Substitutions in a minibinder against Steroidobacter PsiF

The binder covers a mostly helical surface of the phosphate starvation-inducible protein PsiF from Steroidobacter, where methionine, leucine and aromatic side chains lie among polar and charged ones. All structures and binding effects described here come from computation rather than measurement.

Target sequence: MQPLCRSTALAVLVLLGAVPGYAAEEQAMQQKMADCSAQAQAQNLIGDVHESFMKMCMDPKYKSASQQEMLKKCHISASAQDFKGDALHQFMNTCMKQ

Starting binder sequence: SEIDPMIIILESIKSKDDPATRKKIEKAIELFRKIKESNDIEEYAEEVLDALFDVLDSTGSTLVMYVIINFYRLVADNQ

Computed backbone of the complex, before any changes:
């Protein structure tokens, strides 16, 4: 009778180390850094200006693309209505919160 | 200080070609400095926004849009 070769294949279960959450967080941060760096490079920002821009762009509360689009839309609408001073600020506060 | 990055950006875009635009930018910088000295954002918020929109109208600058957006967030966080 031949002995069956028994490798304890149960040790193969150590493959549970991949956690999708960790990879997704790192990838999102790398993407944001790449986007901010590309914008800084497109404007030829260097030195203190580059650092200052990156600080604002990398802020977790800042979603630059959508907020810039909203600012453009709100400002165009305010200008079309000839809002100034307090009326402008009240309109922009409401419009920017959408 | 969260104000310093905004001042640095505005200094970088001061127009050498258009004295009227440079004056608008210098006004905005002056107001940010008053915020730093007084540590009172709400007192100057309307004047800052007026000055920044004047700069945006004159320049169309994406950097000025960044400053405006970040200033709105700073005002909201200070309430």
């Amino acid at each position: 009778m031949q002995p069956l070769c028994r490798s304890t294949a149960l040790a193969v279960l150590v493959l549970l180390g991949a956690v999708p959450g960790y990879a997704a967080e790192e990838q999102a941060m790398q993407q944001k850094m790449a986007d901010c760096s590309a914008q800084a490079q497109a404007q030829n920002l260097i030195g203190d200006v580059h650092e200052s821009f990156m600080k604002m762009c990398m802020d977790p509360k800042y979603k630059s693309a959508s907020q810039q689009e909203m600012l453009k839309k709100c400002h165009i609408s305010a200008s079309a209505q000839d809002f100034k001073g307090d009326a402008l600020h009240q309109f922009m506060n409401t419009c920017m919160k959408q | 200080s969260e104000i310093d990055p905004m001042i640095i950006i505005l200094e970088s875009i001061k127009s050498k070609d258009d004295p009227a635009t440079r004056k608008k930018i210098e006004k905005a910088i002056e107001l940010f400095r008053k915020i730093k000295e007084s540590n009172d954002i709400e007192e100057y918020a309307e004047e800052v926004l007026d000055a920044l929109f004047d700069v945006l109208d004159s320049t169309g600058s994406t950097l000025v849009m960044y400053v405006i957006i970040n200033f709105y967030r700073l005002v909201a966080d200070n309430q």

The 79-residue binder meets PsiF through helices 1, 3 and 4. Each mutant is built on and compared with the current lead, initially this starting design.

The mutant with methionine in place of Tyr72, in helix 4, shows improved predicted binding. The tyrosine only grazes target Met92, Asn93 and Met96, whereas methionine settles against them, perhaps because a flexible nonpolar chain fits this patch better than a rigid ring. Binder Leu49 also gains contact with target Leu88, and binder Asp50 hydrogen-bonds to the backbone of target Gly85. Met72 is carried forward.

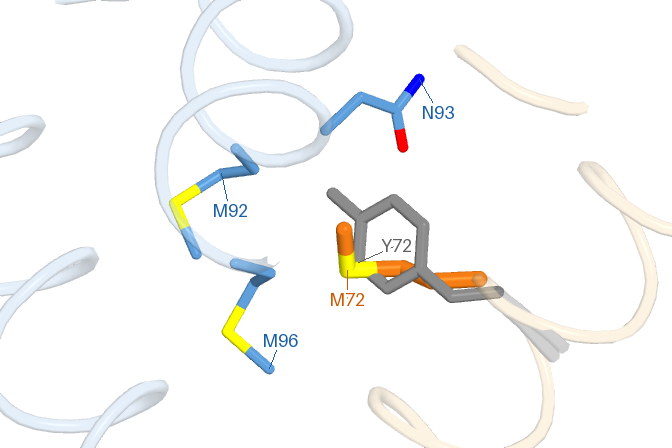
Methionine (orange) in place of Tyr72 (gray), with target Met92, Asn93 and Met96 (blue). The close-ups each come from a single predicted structure, whose polar contacts are dashed; some don't hold up in repeat predictions, and the text doesn't count them.

With phenylalanine in place of Leu63, in helix 4, binding is expected to weaken. The ring meets the same target residues as leucine, Gln43, Leu45 and Phe53. Binder Val67 gains target Met56 while binder Leu49 loses target Leu88, suggesting that the extra bulk shifts the binder.

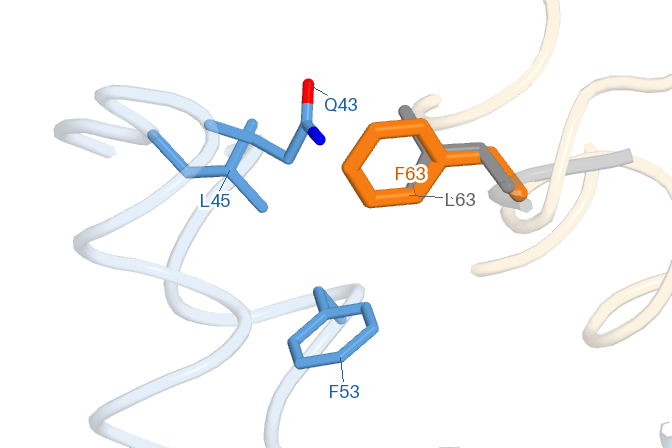
Phenylalanine in place of Leu63, with target Gln43, Leu45 and Phe53.

Tryptophan in place of Met65, in helix 4, gives a predicted loss of affinity. Either side chain rests on target Leu71 and Lys72. Elsewhere, binder Met72 loses target Asn93 and binder Arg73 nears the like charge of target Lys61, possible costs of accommodating the large ring.

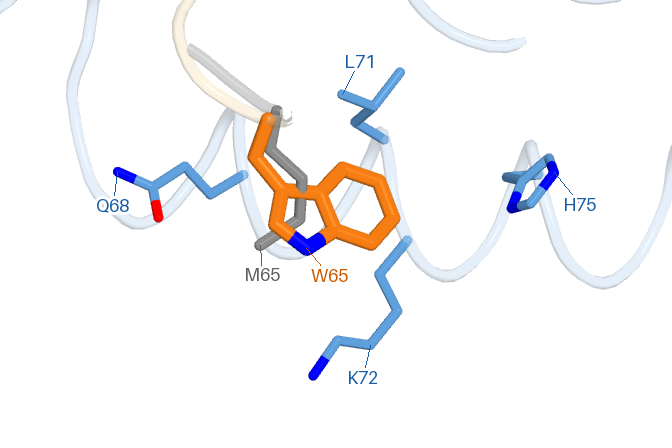
Tryptophan in place of Met65, with target Gln68, Leu71, Lys72 and His75.

Relative to the current lead, the mutant with tyrosine in place of Ile9, in helix 1, is predicted to bind worse. Tyrosine keeps isoleucine's contacts with target Ser52, Phe53 and Met56, adding target Val49 and hydrogen bonds to the target backbone. However, binder Pro5 and Ile8 lose target Ser52, and Ile8 also loses target Asp48, so the ring may prop its neighbours away.

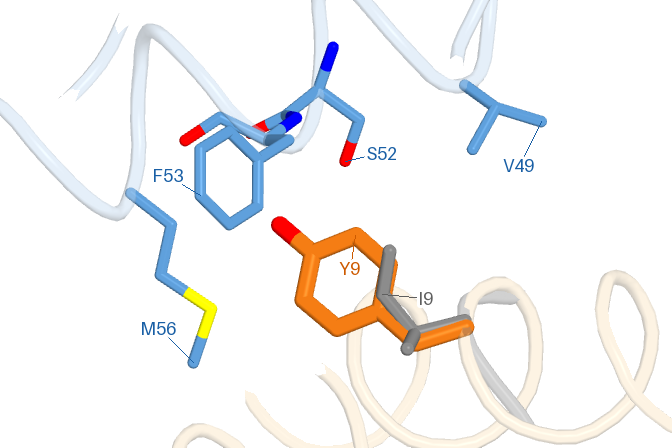
Tyrosine in place of Ile9, with target Val49, Ser52, Phe53 and Met56.

As modelled, the mutant with arginine in place of Ile8 and isoleucine in place of Leu56 seems to bind less strongly. In helix 1, arginine retains target Ser52 but gives up Asp48 and Val49, while in helix 3 isoleucine draws closer to target His75. Binder Arg73 loses its salt bridge to target Asp59. Lost packing is a plausible cause, but neither substitution is tested alone.

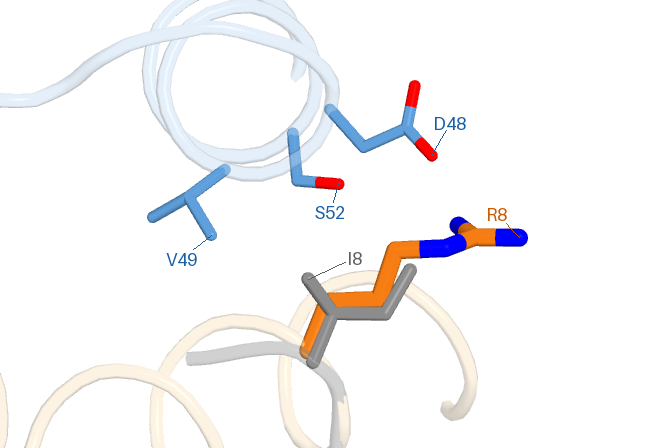
Arginine in place of Ile8, with target Asp48, Val49 and Ser52.

The mutant with serine in place of Thr62, in helix 4, shows essentially unchanged predicted binding. Threonine only skims target Gln43 and Gln68, and serine hydrogen-bonds to Gln43. That bond may do little more than replace one to water. Thr62 stays.

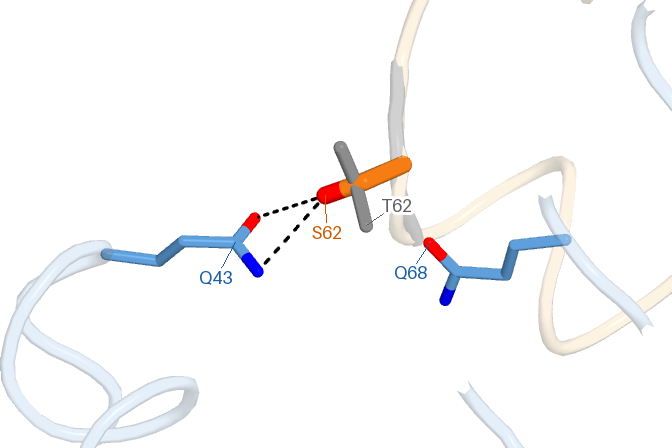
Serine in place of Thr62, with target Gln43 and Gln68.

With asparagine in place of Ile9, the modelled interaction weakens. Asparagine hydrogen-bonds to target Ser52 and still touches Met56, but no longer reaches target Phe53, and the salt bridge from binder Arg73 to target Asp59 disappears. A polar amide appears to be a poor substitute for nonpolar packing here.

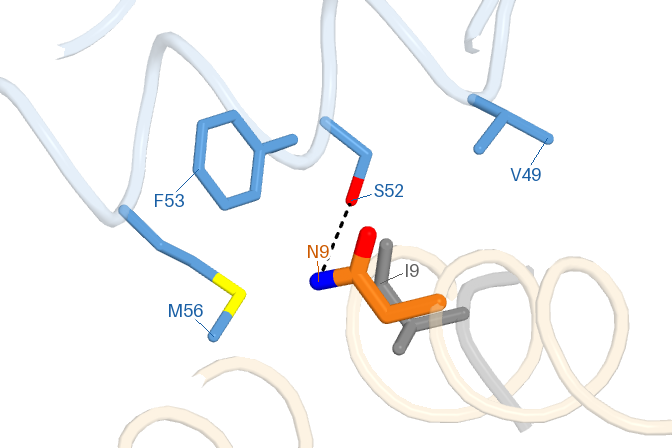
Asparagine in place of Ile9, with target Val49, Ser52, Phe53 and Met56.

Leucine in place of Tyr66, in helix 4, gives a large predicted gain in affinity. Tyrosine hydrogen-bonds to target Gln39 and Gln68 and lies against target Phe53, Cys57, Tyr62 and Gln68. Leucine forgoes those bonds and nestles among target Phe53, Met56 and Tyr62, while binder Pro5 also reaches that methionine. A compact fit in this hydrophobic patch seems to be worth more than the hydrogen bonds. Leu66 joins the current lead.

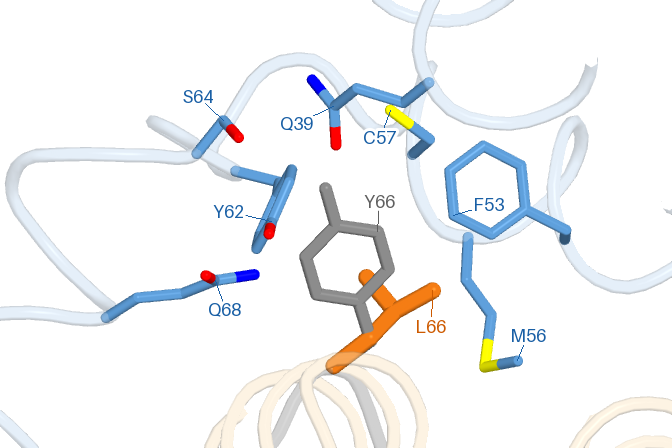
Leucine in place of Tyr66, with target Gln39, Phe53, Met56, Tyr62 and Gln68.

Compared with the current lead, the mutant with phenylalanine in place of Asn70, in helix 4, is expected to bind about equally well. The ring keeps asparagine's contact with target Met56 and adds target Asp59, whose charged side chain probably offers it little. Asn70 is retained.

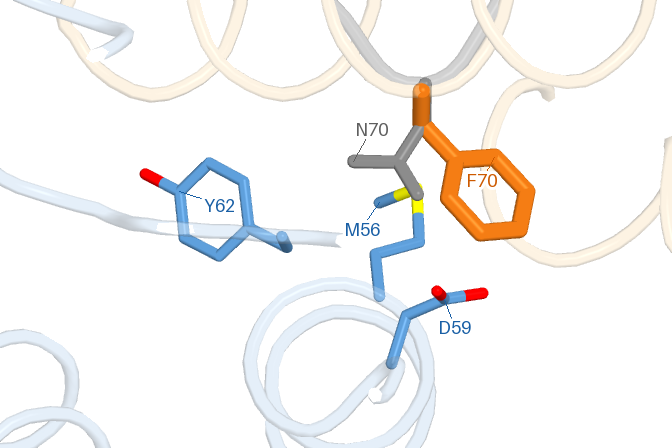
Phenylalanine in place of Asn70, with target Met56, Asp59 and Tyr62.

In the prediction, the mutant with tyrosine in place of Leu63 appears to bind far less strongly. Tyrosine keeps target Gln43 and Phe53 but loses Leu45. Together with the phenylalanine result, this suggests a site that suits a branched aliphatic chain better than an aromatic ring.

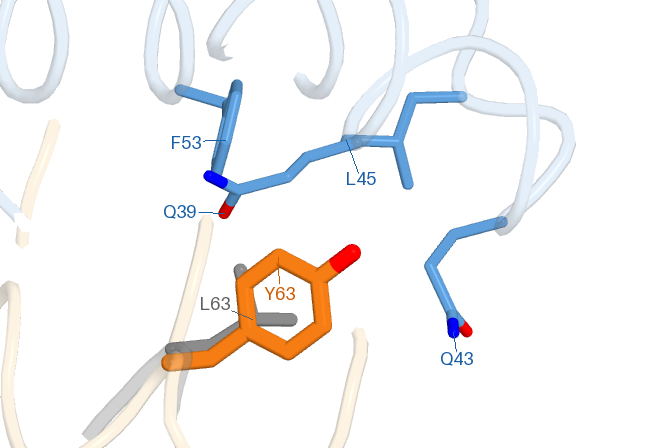
Tyrosine in place of Leu63, with target Gln39, Gln43, Leu45 and Phe53.

The mutant with serine in place of Ile9 shows reduced computed binding. Serine scarcely reaches target Ser52 and Met56 and misses Phe53, probably leaving the nonpolar surface underfilled. Binder Leu63 also loses target Gln43, and new contacts from binder Leu66 and Val67 evidently do not compensate.

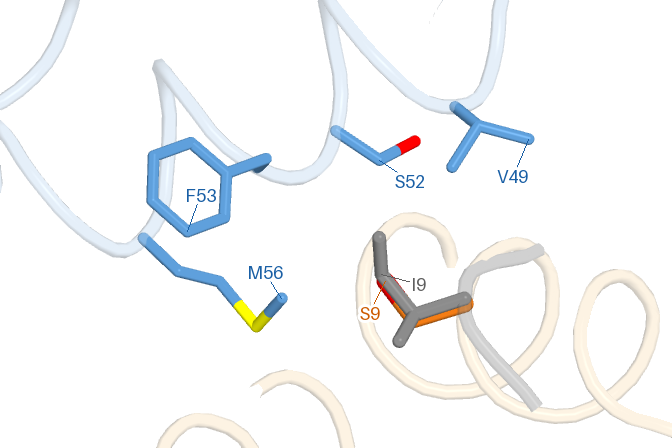
Serine in place of Ile9, with target Val49, Ser52, Phe53 and Met56.

With valine in place of Pro5 and tryptophan in place of Met6, both in helix 1, binding is expected to weaken sharply. Proline lies against target Ser52, Lys55 and Met56, of which valine keeps only Ser52. Tryptophan, like the methionine it replaces, merely brushes target Met56. Binder Glu2 also approaches the like charge of target Asp59. Lost packing and repulsion may both matter, but the effects of the two substitutions cannot be separated.

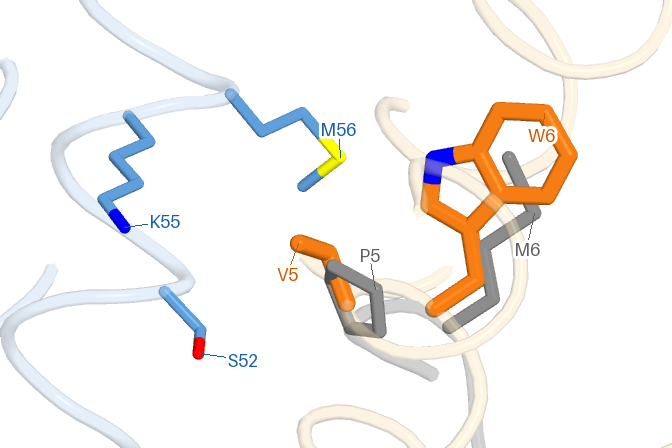
Valine in place of Pro5 and tryptophan in place of Met6, with target Ser52, Lys55 and Met56.

Arginine in place of Ile9 gives a large predicted loss of affinity. The complex cannot be modelled reliably, so the new contacts are unknown. A long, charged side chain is presumably hard to accommodate where isoleucine meets target Ser52, Phe53 and Met56.

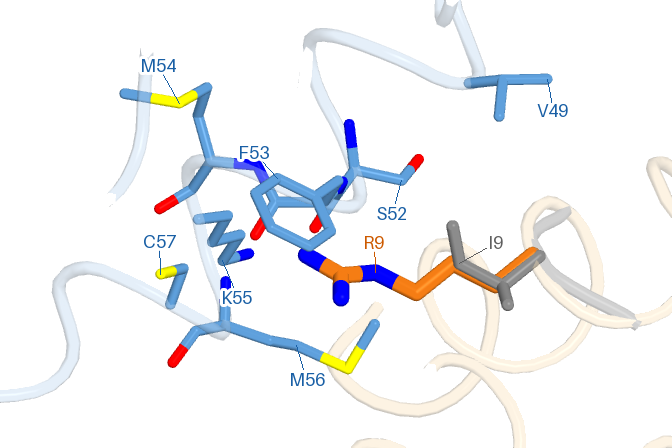
Arginine in place of Ile9, laid onto the earlier design's pose, with target Val49, Ser52, Phe53 and Met56.

Relative to the current lead, the mutant with tyrosine in place of Val67, in helix 4, is predicted to bind far worse. Valine has only marginal contact with target Met56, and tyrosine finds no stable partner on PsiF. Binder Pro5 loses target Lys55 and Met56, and binder Ile8 loses target Ser52, so the larger ring may act indirectly by displacing helix 1.

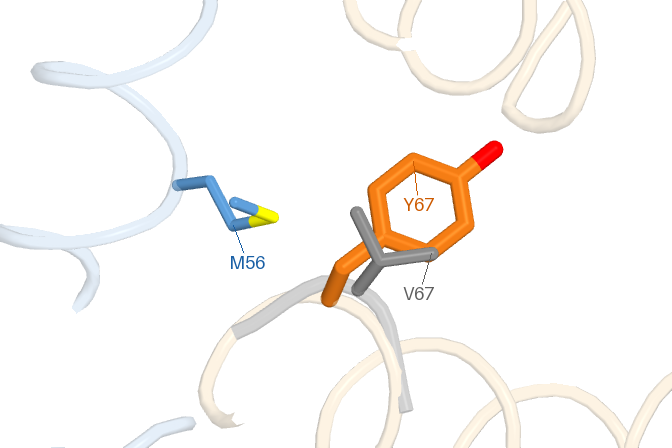
Tyrosine in place of Val67, with target Met56.

As modelled, the mutant with tyrosine in place of Pro5 and serine in place of Thr62 seems to bind about as strongly as the current lead. Tyrosine preserves proline's contacts with target Ser52, Lys55 and Met56, and the serine backbone hydrogen-bonds to target Gln68. Binder Glu2 again nears target Asp59, possibly offsetting any benefit. Neither substitution is kept.

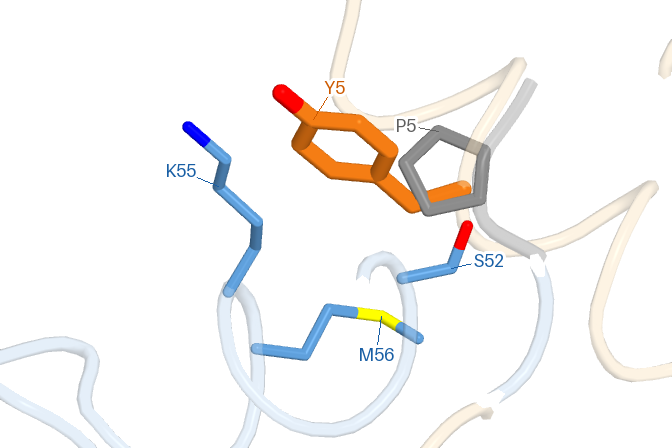
Tyrosine in place of Pro5, with target Ser52, Lys55 and Met56.

The mutant with tyrosine in place of binder Phe53 and asparagine in place of Arg73 shows improved predicted binding. In helix 3, tyrosine keeps target His75, Leu88 and Met92 but loses Leu71. In helix 4, asparagine gives up the salt bridge to target Asp59 and still touches target Lys61, which binder Asp77 now also rests against. The backbone of binder Thr62 gains a hydrogen bond to target Gln68, while binder Leu49, Leu63 and Met72 lose target His89, Leu45 and Asn93, respectively. Removing a positive charge beside the target lysine may help, but the contacts do not clearly explain the gain, and neither substitution can be credited alone. Both are carried forward.

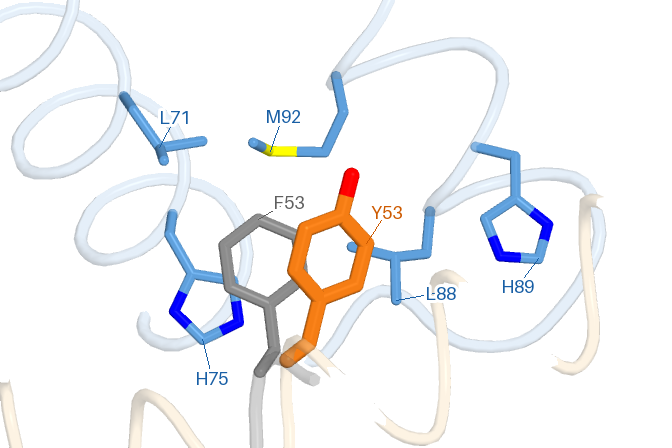
Tyrosine in place of binder Phe53, with target Leu71, His75, Leu88, His89 and Met92.

With histidine in place of Ile9, binding is expected to weaken greatly. Histidine retains target Ser52, Phe53 and Met56 and adds a hydrogen bond to Ser52, while binder Thr62 trades its bond to target Gln68 for one to target Gln43. These contacts do not account for so large a loss, although burying a polar ring may be costly.

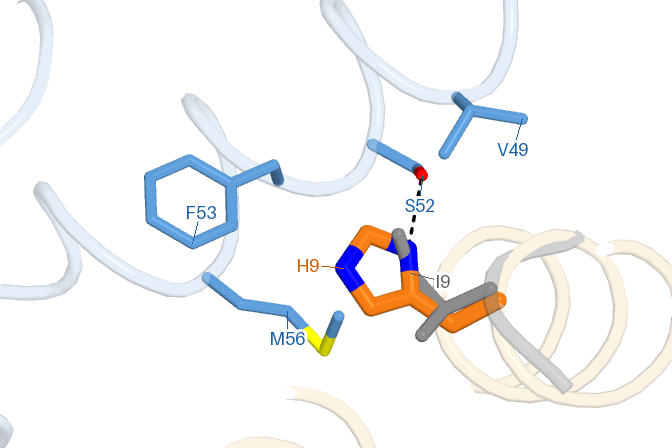
Histidine in place of Ile9, with target Val49, Ser52, Phe53 and Met56.

The best design overall carries Tyr53, Leu66, Met72 and Asn73. It is predicted to bind far better than the starting design, and its interface is modelled with confidence.

Final binder sequence: SEIDPMIIILESIKSKDDPATRKKIEKAIELFRKIKESNDIEEYAEEVLDALYDVLDSTGSTLVMLVIINFMNLVADNQ

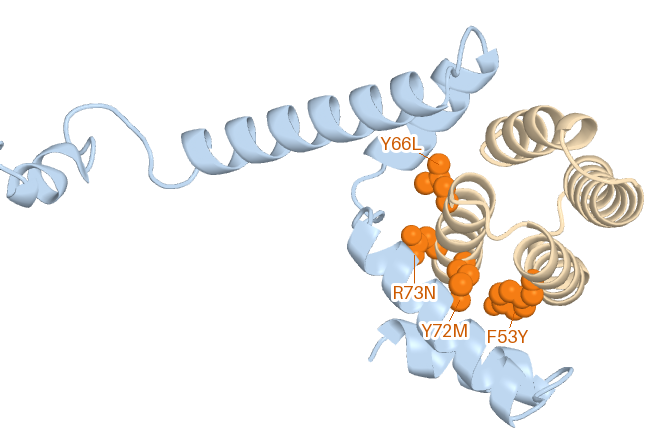
The final complex, with the target pale blue, the binder pale orange and side chains that differ from the start as orange spheres.

Against PsiF, the predictions favor medium-sized aliphatic side chains around target Phe53 and Met56, supplied by binder Ile9, Leu63 and Leu66. Beside them, binder Pro5 and Ile8 cover the helix around target Ser52. Binder Met65, Ile68 and Ile69 provide nonpolar contact with target Leu71, and a flexible methionine at binder position 72 meets target Met96. Binder Tyr53, against target His75, Leu88 and Met92, is favored as a pair with the neutral Asn73. Polar contacts, untested here, link binder Asp50, Asp57 and Asp77 to target His89, His75 and Lys61, respectively.

The predictions disfavor aromatic rings at binder positions 9, 63, 65, 66, 67 and 72, polar or charged side chains at position 9, and changes that loosen the packing of helix 1. On this surface they generally favor a close nonpolar fit over additional hydrogen bonds.